# Substitutions in a nanobody against a bacterial phage-related protein

Target, a bacterial phage-related protein: MRFLGDSLQCLREFPEDARHDAGYQLDKVQRGEQPDDFKPMVSVGKGVEELRVTDDSGAYRVIYVARRADAVYVLHAFQKKTQATPKKDIDTAKRRFAQLQRGGK

Starting nanobody, numbered sequentially like the target: QVQLVESGGGLVQPGGSLRLSCAASGFSISDLQIGWYRQAPGKQRELVARFIPGLLTYYADSVKGRFTISGDNAKNTVYLQMNSLKPEDTAVYYCNAKLLFPPVSVPDEDYWGQGTQVTVSS

In silico complex, binder last:
């Protein structure tokens, strides 16, 4: 599993239950399984998905690339404080996905 | 560039305990995904446990509740504590590492130790 930007630090700062659940669900993707609750993020890029985690403290999101042959790439992790995913978090994921695509050249 | 040295294998009776060590060099274990794998004779290598410091501890169902993975940053070492050992746990145990933050232009690499034998027999 590989982490872009501050995504691992953001995950480590999730509340304990949300952090453990997010780590477990991302490891399922690493084992070739699907997470329990996710959605495609085609606006960010092909093969990009959003992991959805909820606990008593709130709703959390992890944006990652599932379909690269070499690793699962975590692009962004954040708490969802509104009903819609904030534009800033989508733009952060888009920017990091573009960096990943340029590194592939 | 990451070097891994396993130790702590041996012969033990059923119900016994062993602690495996994976000493890492080249990178801090806080920057590594560490996995323990095992391979029994005539079988394929299987994942036993996976560790990402501060994020993930995973155990295979066959070892859950009996095995515990932990890290010591000061010694740059990851441990696998194996309790209630069974004959089915007999295998060569391998430590694996993967860089959490490699440059995106560099191919992802797995680093492997040489393995340590664990034998559970009367």
């Amino acid at each position: 599993m590989r982490f872009l930007g501050d995504s691992l630090q953001c995950l480590r700062e999730f509340p304990e239950d949300a952090r453990h659940d997010a780590g477990y669900q991302l490891d399922k993707v690493q084992r070739g399984e699907q997470p329990d609750d996710f959605k495609p993020m085609v606006s960010v890029g092909k093969g990009v998905e959003e992991l959805r985690v909820t606990d008593d403290s709130g709703a959390y999101r992890v944006i990652y690339v599932a379909r690269r042959a070499d690793a699962v790439y975590v692009l962004h992790a954040f708490q969802k404080k509104t009903q819609a995913t904030p534009k800033k978090d989508i733009d952060t994921a888009k920017r990091r996905f573009a960096q990943l695509q340029r590194g592939g050249k | 560039q990451v070097q891994l040295v396993e130790s702590g294998g041996g012969l033990v009776q059923p119900g016994g305990s062993l602690r495996l060590s994976c000493a890492a060099s080249g990178f801090s274990i806080s920057d590594l995904q560490i996995g323990w794998y095992r391979q029994a004779p005539g079988k394929q290598r299987e994942l036993v446990a996976r560790f990402i410091p501060g994020l993930l501890t995973y155990y295979a169902d066959s070892v859950k509740g009996r095995f515990t993975i932990s890290g010591d940053n000061a010694k740059n070492t990851v441990y696998l504590q194996m309790n209630s050992l069974k004959p089915e746990d007999t295998a060569v145990y391998y430590c694996n590492a993967k860089l959490l933050f490699p440059p995106v232009s560099v191919p992802d690499e797995d680093y492997w130790g040489q393995g340590t034998q664990v034998t559970v027999s009367s």

All complexes are modeled, and all binding outcomes are predictions drawn from them rather than measurements.

## P102V

In this model, P102V appears to leave the nanobody better at binding. In CDR3, proline touches only target R2, whereas valine also reaches target L4 and Y73 and forms a backbone hydrogen bond with target F3. Valine has the backbone NH that proline lacks, which probably helps it pair with this target strand. This mutant becomes the parent.

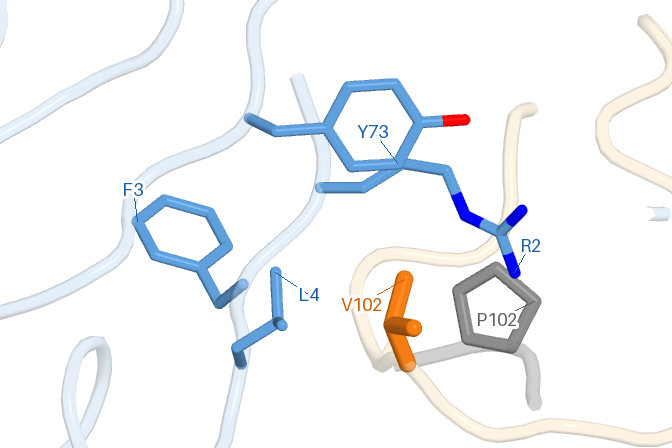
P102V beside target R2, F3, L4 and Y73, with the old binder overlaid on the new pose (old side chain gray, new orange, target blue). In every panel, a dashed line is a polar contact in that particular model; the text goes by what most predictions agree on, which may be fewer bonds.

## Q33L + L55S

Q33L + L55S greatly loosens the predicted grip. In the parent, Q33 in CDR1 hydrogen-bonds to target Q30 and the target M1 backbone, while L55 in CDR2 rests against target F3, L11 and G23. The mutant cannot be placed reliably. Losing either the polar amide or the hydrophobic bulk could be responsible, and neither substitution is kept.

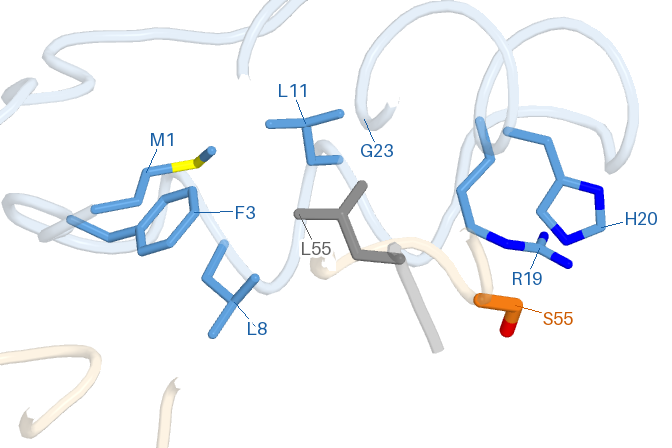
L55S overlaid on the parent's pose, near target F3, L11 and G23.

## L55W + L99V

Introducing L55W + L99V brings a steep decline in predicted binding. Tryptophan retains the leucine's contacts and adds target L8, R12, R19 and L26. In CDR3, L99 only grazes target M1 and R2, while valine makes a backbone hydrogen bond to that arginine. These added contacts do not explain the decline, though the large indole may fit poorly. The parent stands.

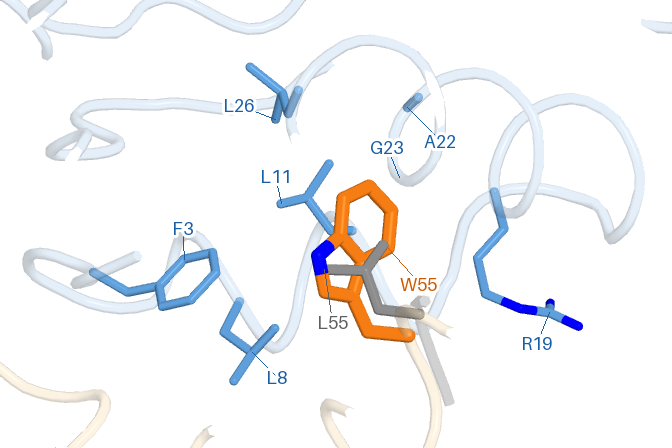
L55W among target F3, L8, L11, R19, G23 and L26.

## Y58F + L100K

Y58F + L100K appears to make the modeled nanobody a far poorer binder, with no dependable pose. The parent's Y58, in CDR2, lies against target D27 and R31. Its L100, in CDR3, pairs backbones with target F3 and contacts that ring and target L8. A charge on this hydrophobic patch is plausibly costly, but the lost tyrosine hydroxyl may also matter. Both are dropped.

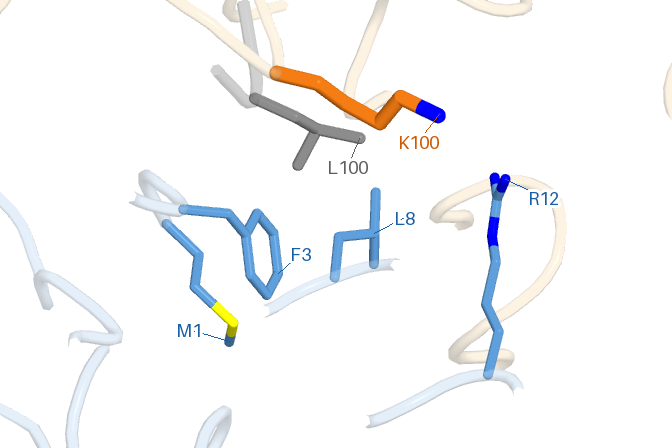
L100K with target M1, F3, L8 and R12.

## G54D + V102P

With G54D + V102P, the predicted grip stays about as it was. In CDR2, aspartate keeps the glycine's backbone hydrogen bond to target R19 and adds contact with target R12. Restoring proline forfeits the bond to target F3 and this position's contacts with target L4 and Y73. An acid near arginines may offset that loss. The parent is unchanged.

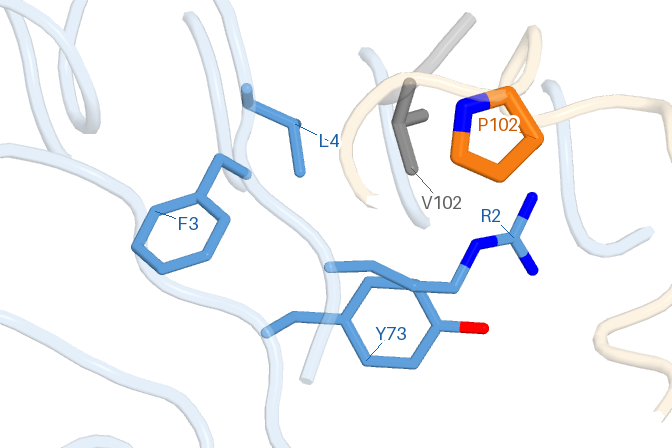
V102P beside target R2, F3, L4 and Y73.

## L55M + L100Y

L55M + L100Y produces a sharp fall in predicted binding, and the pose becomes uncertain. Both leucines it replaces lean on target F3 in the parent. Flexible methionine and bulky tyrosine may fit that surface less well, although their effects cannot be separated. Neither is retained.

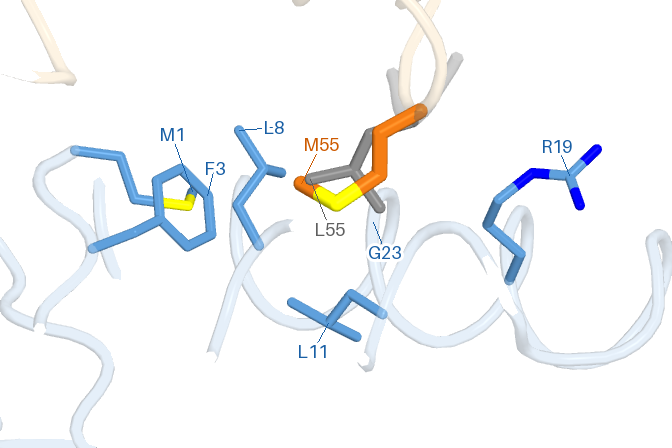
L55M with target F3, L8, L11, R19 and G23.

## R50M

In the model, R50M appears to leave the nanobody worse at binding. The CDR2 arginine forms a salt bridge with target D27, whereas methionine only brushes target D27 and Q30. Binder Q33 also loses its hydrogen bond to target Q30, and binder Y58 its contacts. The salt bridge seems worth any repulsion from nearby target R31, and arginine stays.

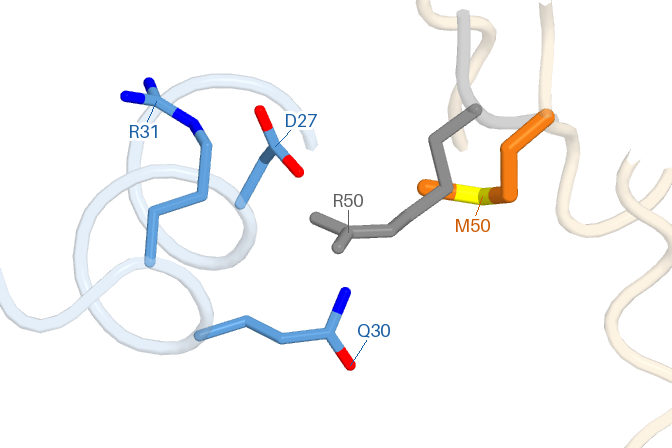
R50M facing target D27, Q30 and R31.

## I52T + Y58L

I52T + Y58L loosens the predicted hold. In CDR2, isoleucine lies against target M1, but the smaller, polar threonine finds no lasting partner. Leucine at 58 keeps target D27 and trades target R31 for Y24. Backbone hydrogen bonds to target R12 and R19 also disappear, suggesting a less well seated binder. The pair is discarded.

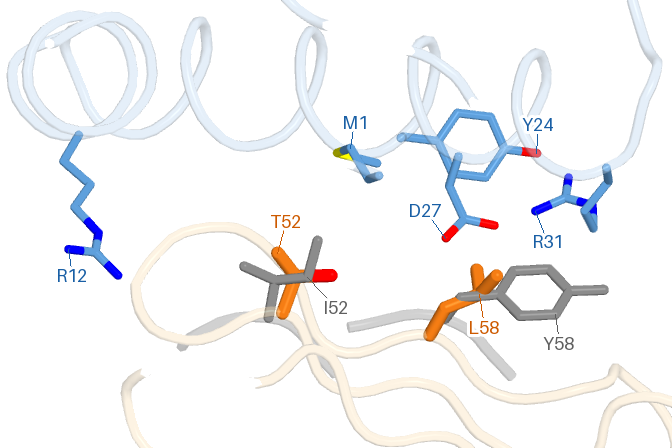
I52T + Y58L with target M1, R12, Y24, D27 and R31.

## R50M + Y58T

Introducing R50M + Y58T gives a decline in predicted binding. The salt bridge to target D27 is again lost, and short threonine scarcely reaches that aspartate, where tyrosine spans target D27 and R31. Because R50M is unfavorable alone, the cost of Y58T is unclear. The parent remains.

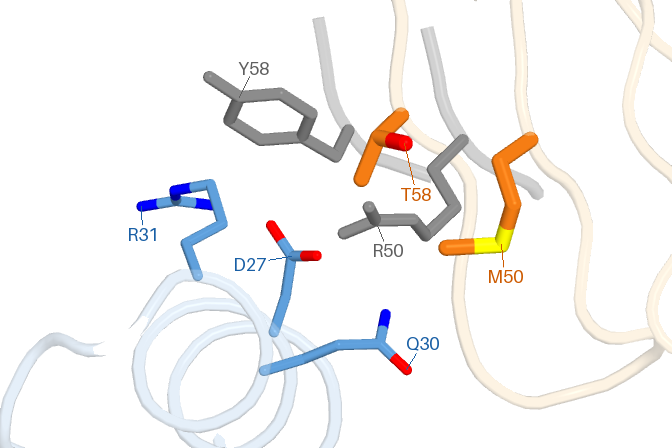
R50M + Y58T opposite target D27, Q30 and R31.

## L100F + D108E

L100F + D108E appears to weaken modeled binding. Phenylalanine preserves the leucine's contacts with target F3 and L8. In CDR3, the longer glutamate gives up the aspartate's salt bridge to target R2 and instead meets target M1, D70 and A71. Binder V102 also loses its backbone bond to target F3. Either substitution could be disturbing the loop, and neither is kept.

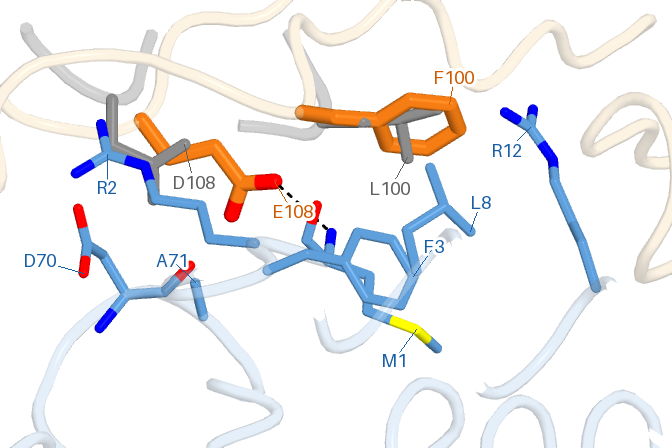
L100F + D108E with target M1, R2, F3, L8, D70 and A71.

## L55Y

L55Y loosens the predicted grip severely, leaving no trustworthy pose. This single substitution shows that position 55 is sensitive in its own right. Leucine fits between target F3, L11 and helical G23, a nonpolar site that probably accommodates a rigid, hydroxyl-bearing ring poorly. Leucine stays.

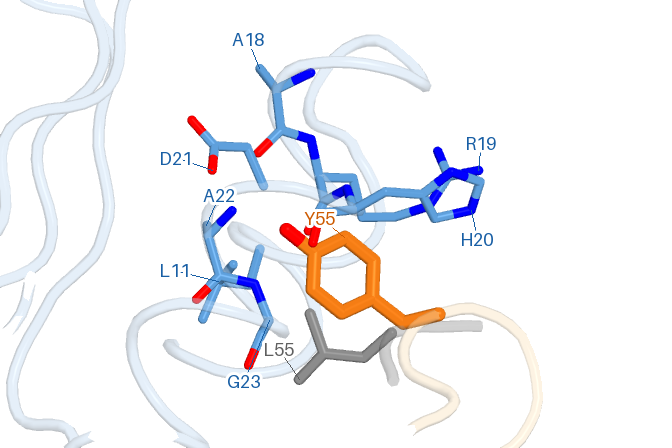
L55Y overlaid on the parent's pose, near target L11, R19, H20 and G23.

## L56T + L100Q

L56T + L100Q brings a large drop in predicted binding. In CDR2, threonine touches target G23 rather than the leucine's partner, target D27. Glutamine at 100 still meets target F3 but loses the backbone bond to it and the contact with target L8. As with lysine, polarity may be unwelcome here, though L56T could share the cost. Both are set aside.

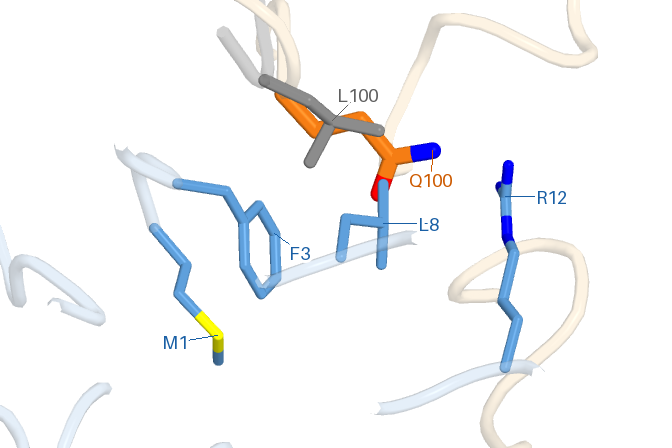
L100Q with target M1, F3, L8 and R12.

## L100V

In this model, L100V appears to leave the nanobody no better or worse at binding. Valine keeps the backbone pairing with target F3 and the contacts with target F3 and L8, although binder V102 loses its own bond to the strand. A smaller aliphatic side chain seems sufficient, but the parent retains leucine.

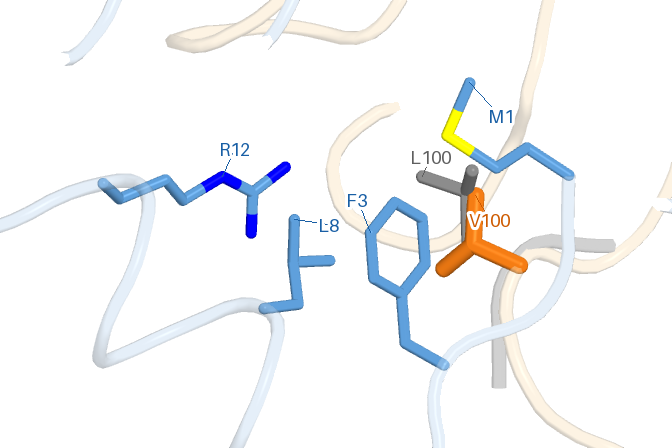
L100V with target M1, F3, L8 and R12.

## L56Y + Y58Q

With L56Y + Y58Q, the predicted hold is much looser. Tyrosine at 56 keeps target D27, adds target M1 and G23, and hydrogen-bonds to target Q30, which binder Q33 no longer does. Glutamine at 58 only skims target D27 and R31. The new contacts may simply displace more useful ones, and the mutant is dropped.

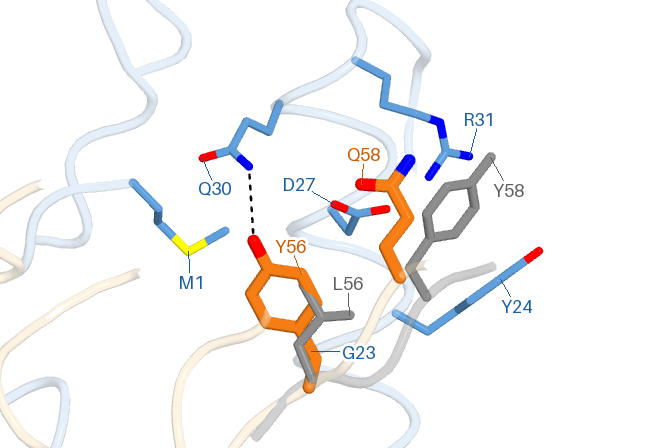
L56Y + Y58Q with target M1, G23, D27, Q30 and R31.

## Y58H + F101V

Introducing Y58H + F101V gives no clear shift in predicted binding. Histidine, another polar ring, keeps the tyrosine's contacts with target D27 and R31 and adds a hydrogen bond to the aspartate. In CDR3, valine still touches target L8 but lacks the phenylalanine's backbone bond to target R2. Both may be tolerated, or their effects may cancel. The parent stands.

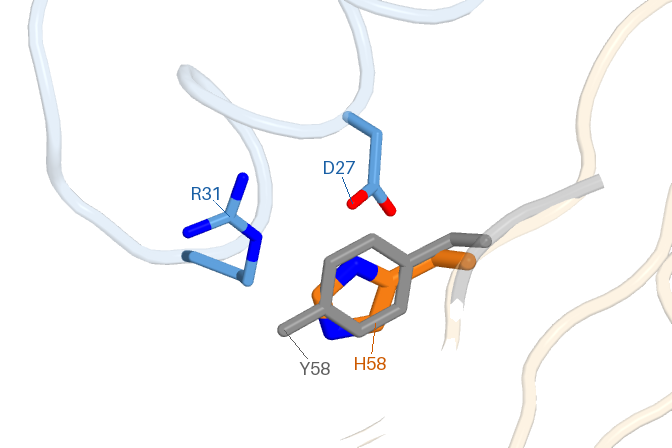
Y58H beside target D27 and R31.

## G54D + F101M

G54D + F101M appears to make the modeled nanobody a better binder. Aspartate preserves the backbone bond to target R19, while methionine keeps contact with target L8 but loses the bond to target R2. Binder L55 exchanges target F3 for R19. The contacts do not clearly explain the gain, though an acid may suit this arginine-rich region. This mutant becomes the parent.

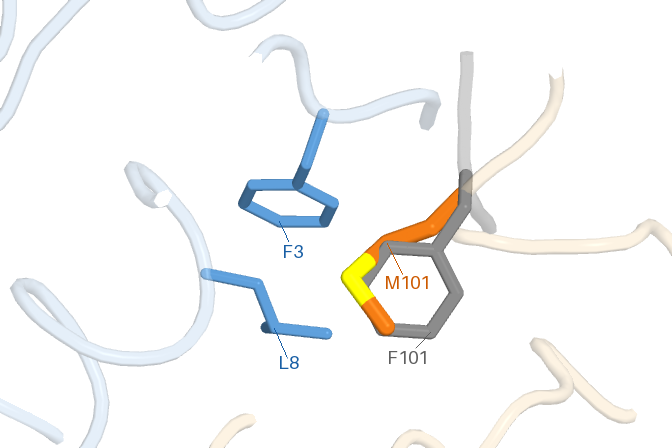
F101M beside target F3 and L8.

## P53A + D108P

P53A + D108P tightens the predicted grip. In CDR2, alanine keeps the proline's backbone hydrogen bond to target R12. In this parent, D108 has no salt bridge to target R2 and sits near acidic target D70. Proline removes that probable repulsion and rests against target R2, although P53A may also contribute. Both are carried forward.

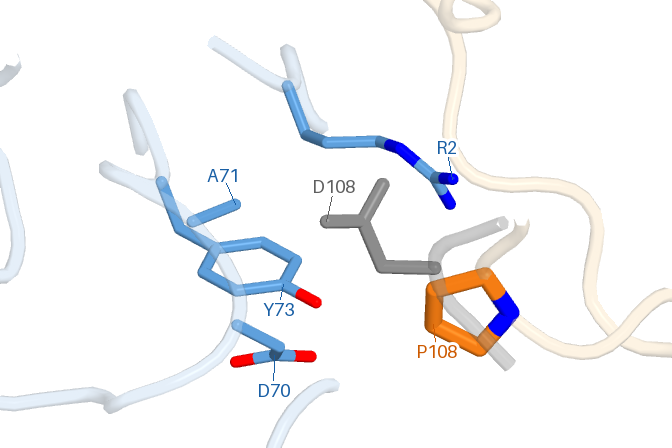
D108P with target R2, D70, A71 and Y73.

## The resulting design

The best design carries P53A + G54D + F101M + V at position 102 (P102V) + D108P. It is predicted to bind far better than the starting nanobody, and its interface is modeled with confidence.

Final sequence: QVQLVESGGGLVQPGGSLRLSCAASGFSISDLQIGWYRQAPGKQRELVARFIADLLTYYADSVKGRFTISGDNAKNTVYLQMNSLKPEDTAVYYCNAKLLMVPVSVPPEDYWGQGTQVTVSS

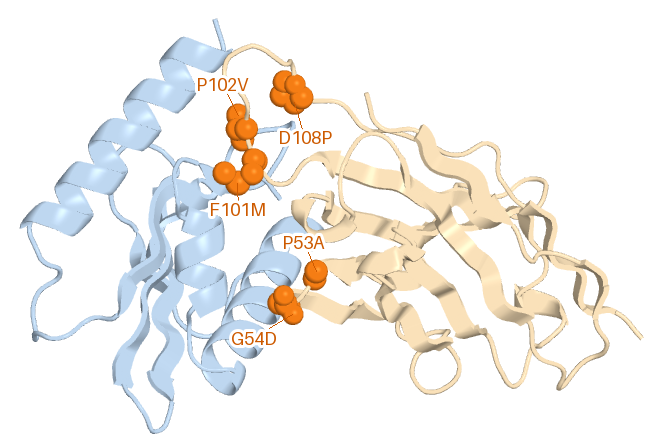
The final complex, with the target pale blue, the binder pale orange and side chains that differ from the start as orange spheres.

## What the predictions favor

The predictions favor aliphatic side chains against the target's hydrophobic patch at F3, L8 and L11. Binder position 55 does best with leucine, as every mutant that replaces it fares far worse. Position 100 accepts leucine or valine while pairing backbones with target F3. Methionine suits 101, and valine is preferred to proline at 102, beside target R2.

Along the target helix bearing D27, Q30 and R31, the models favor arginine at binder position 50 for its salt bridge and a polar ring, tyrosine or possibly histidine, at 58. They also retain the binder's hydrogen-bonding Q33 and nonpolar I52 and L56. Binder A53 and D54 hold target R12 and R19 through backbone bonds, and neutral P108 avoids an acid near target D70, though these substitutions are supported only in pairs.

The clearest things to avoid are an aromatic ring at 55 and loss of the positive charge at 50. Paired substitutions also argue against polar or aromatic residues at 100 and non-aromatic ones at 58. Extra contacts alone do not ensure better predicted binding.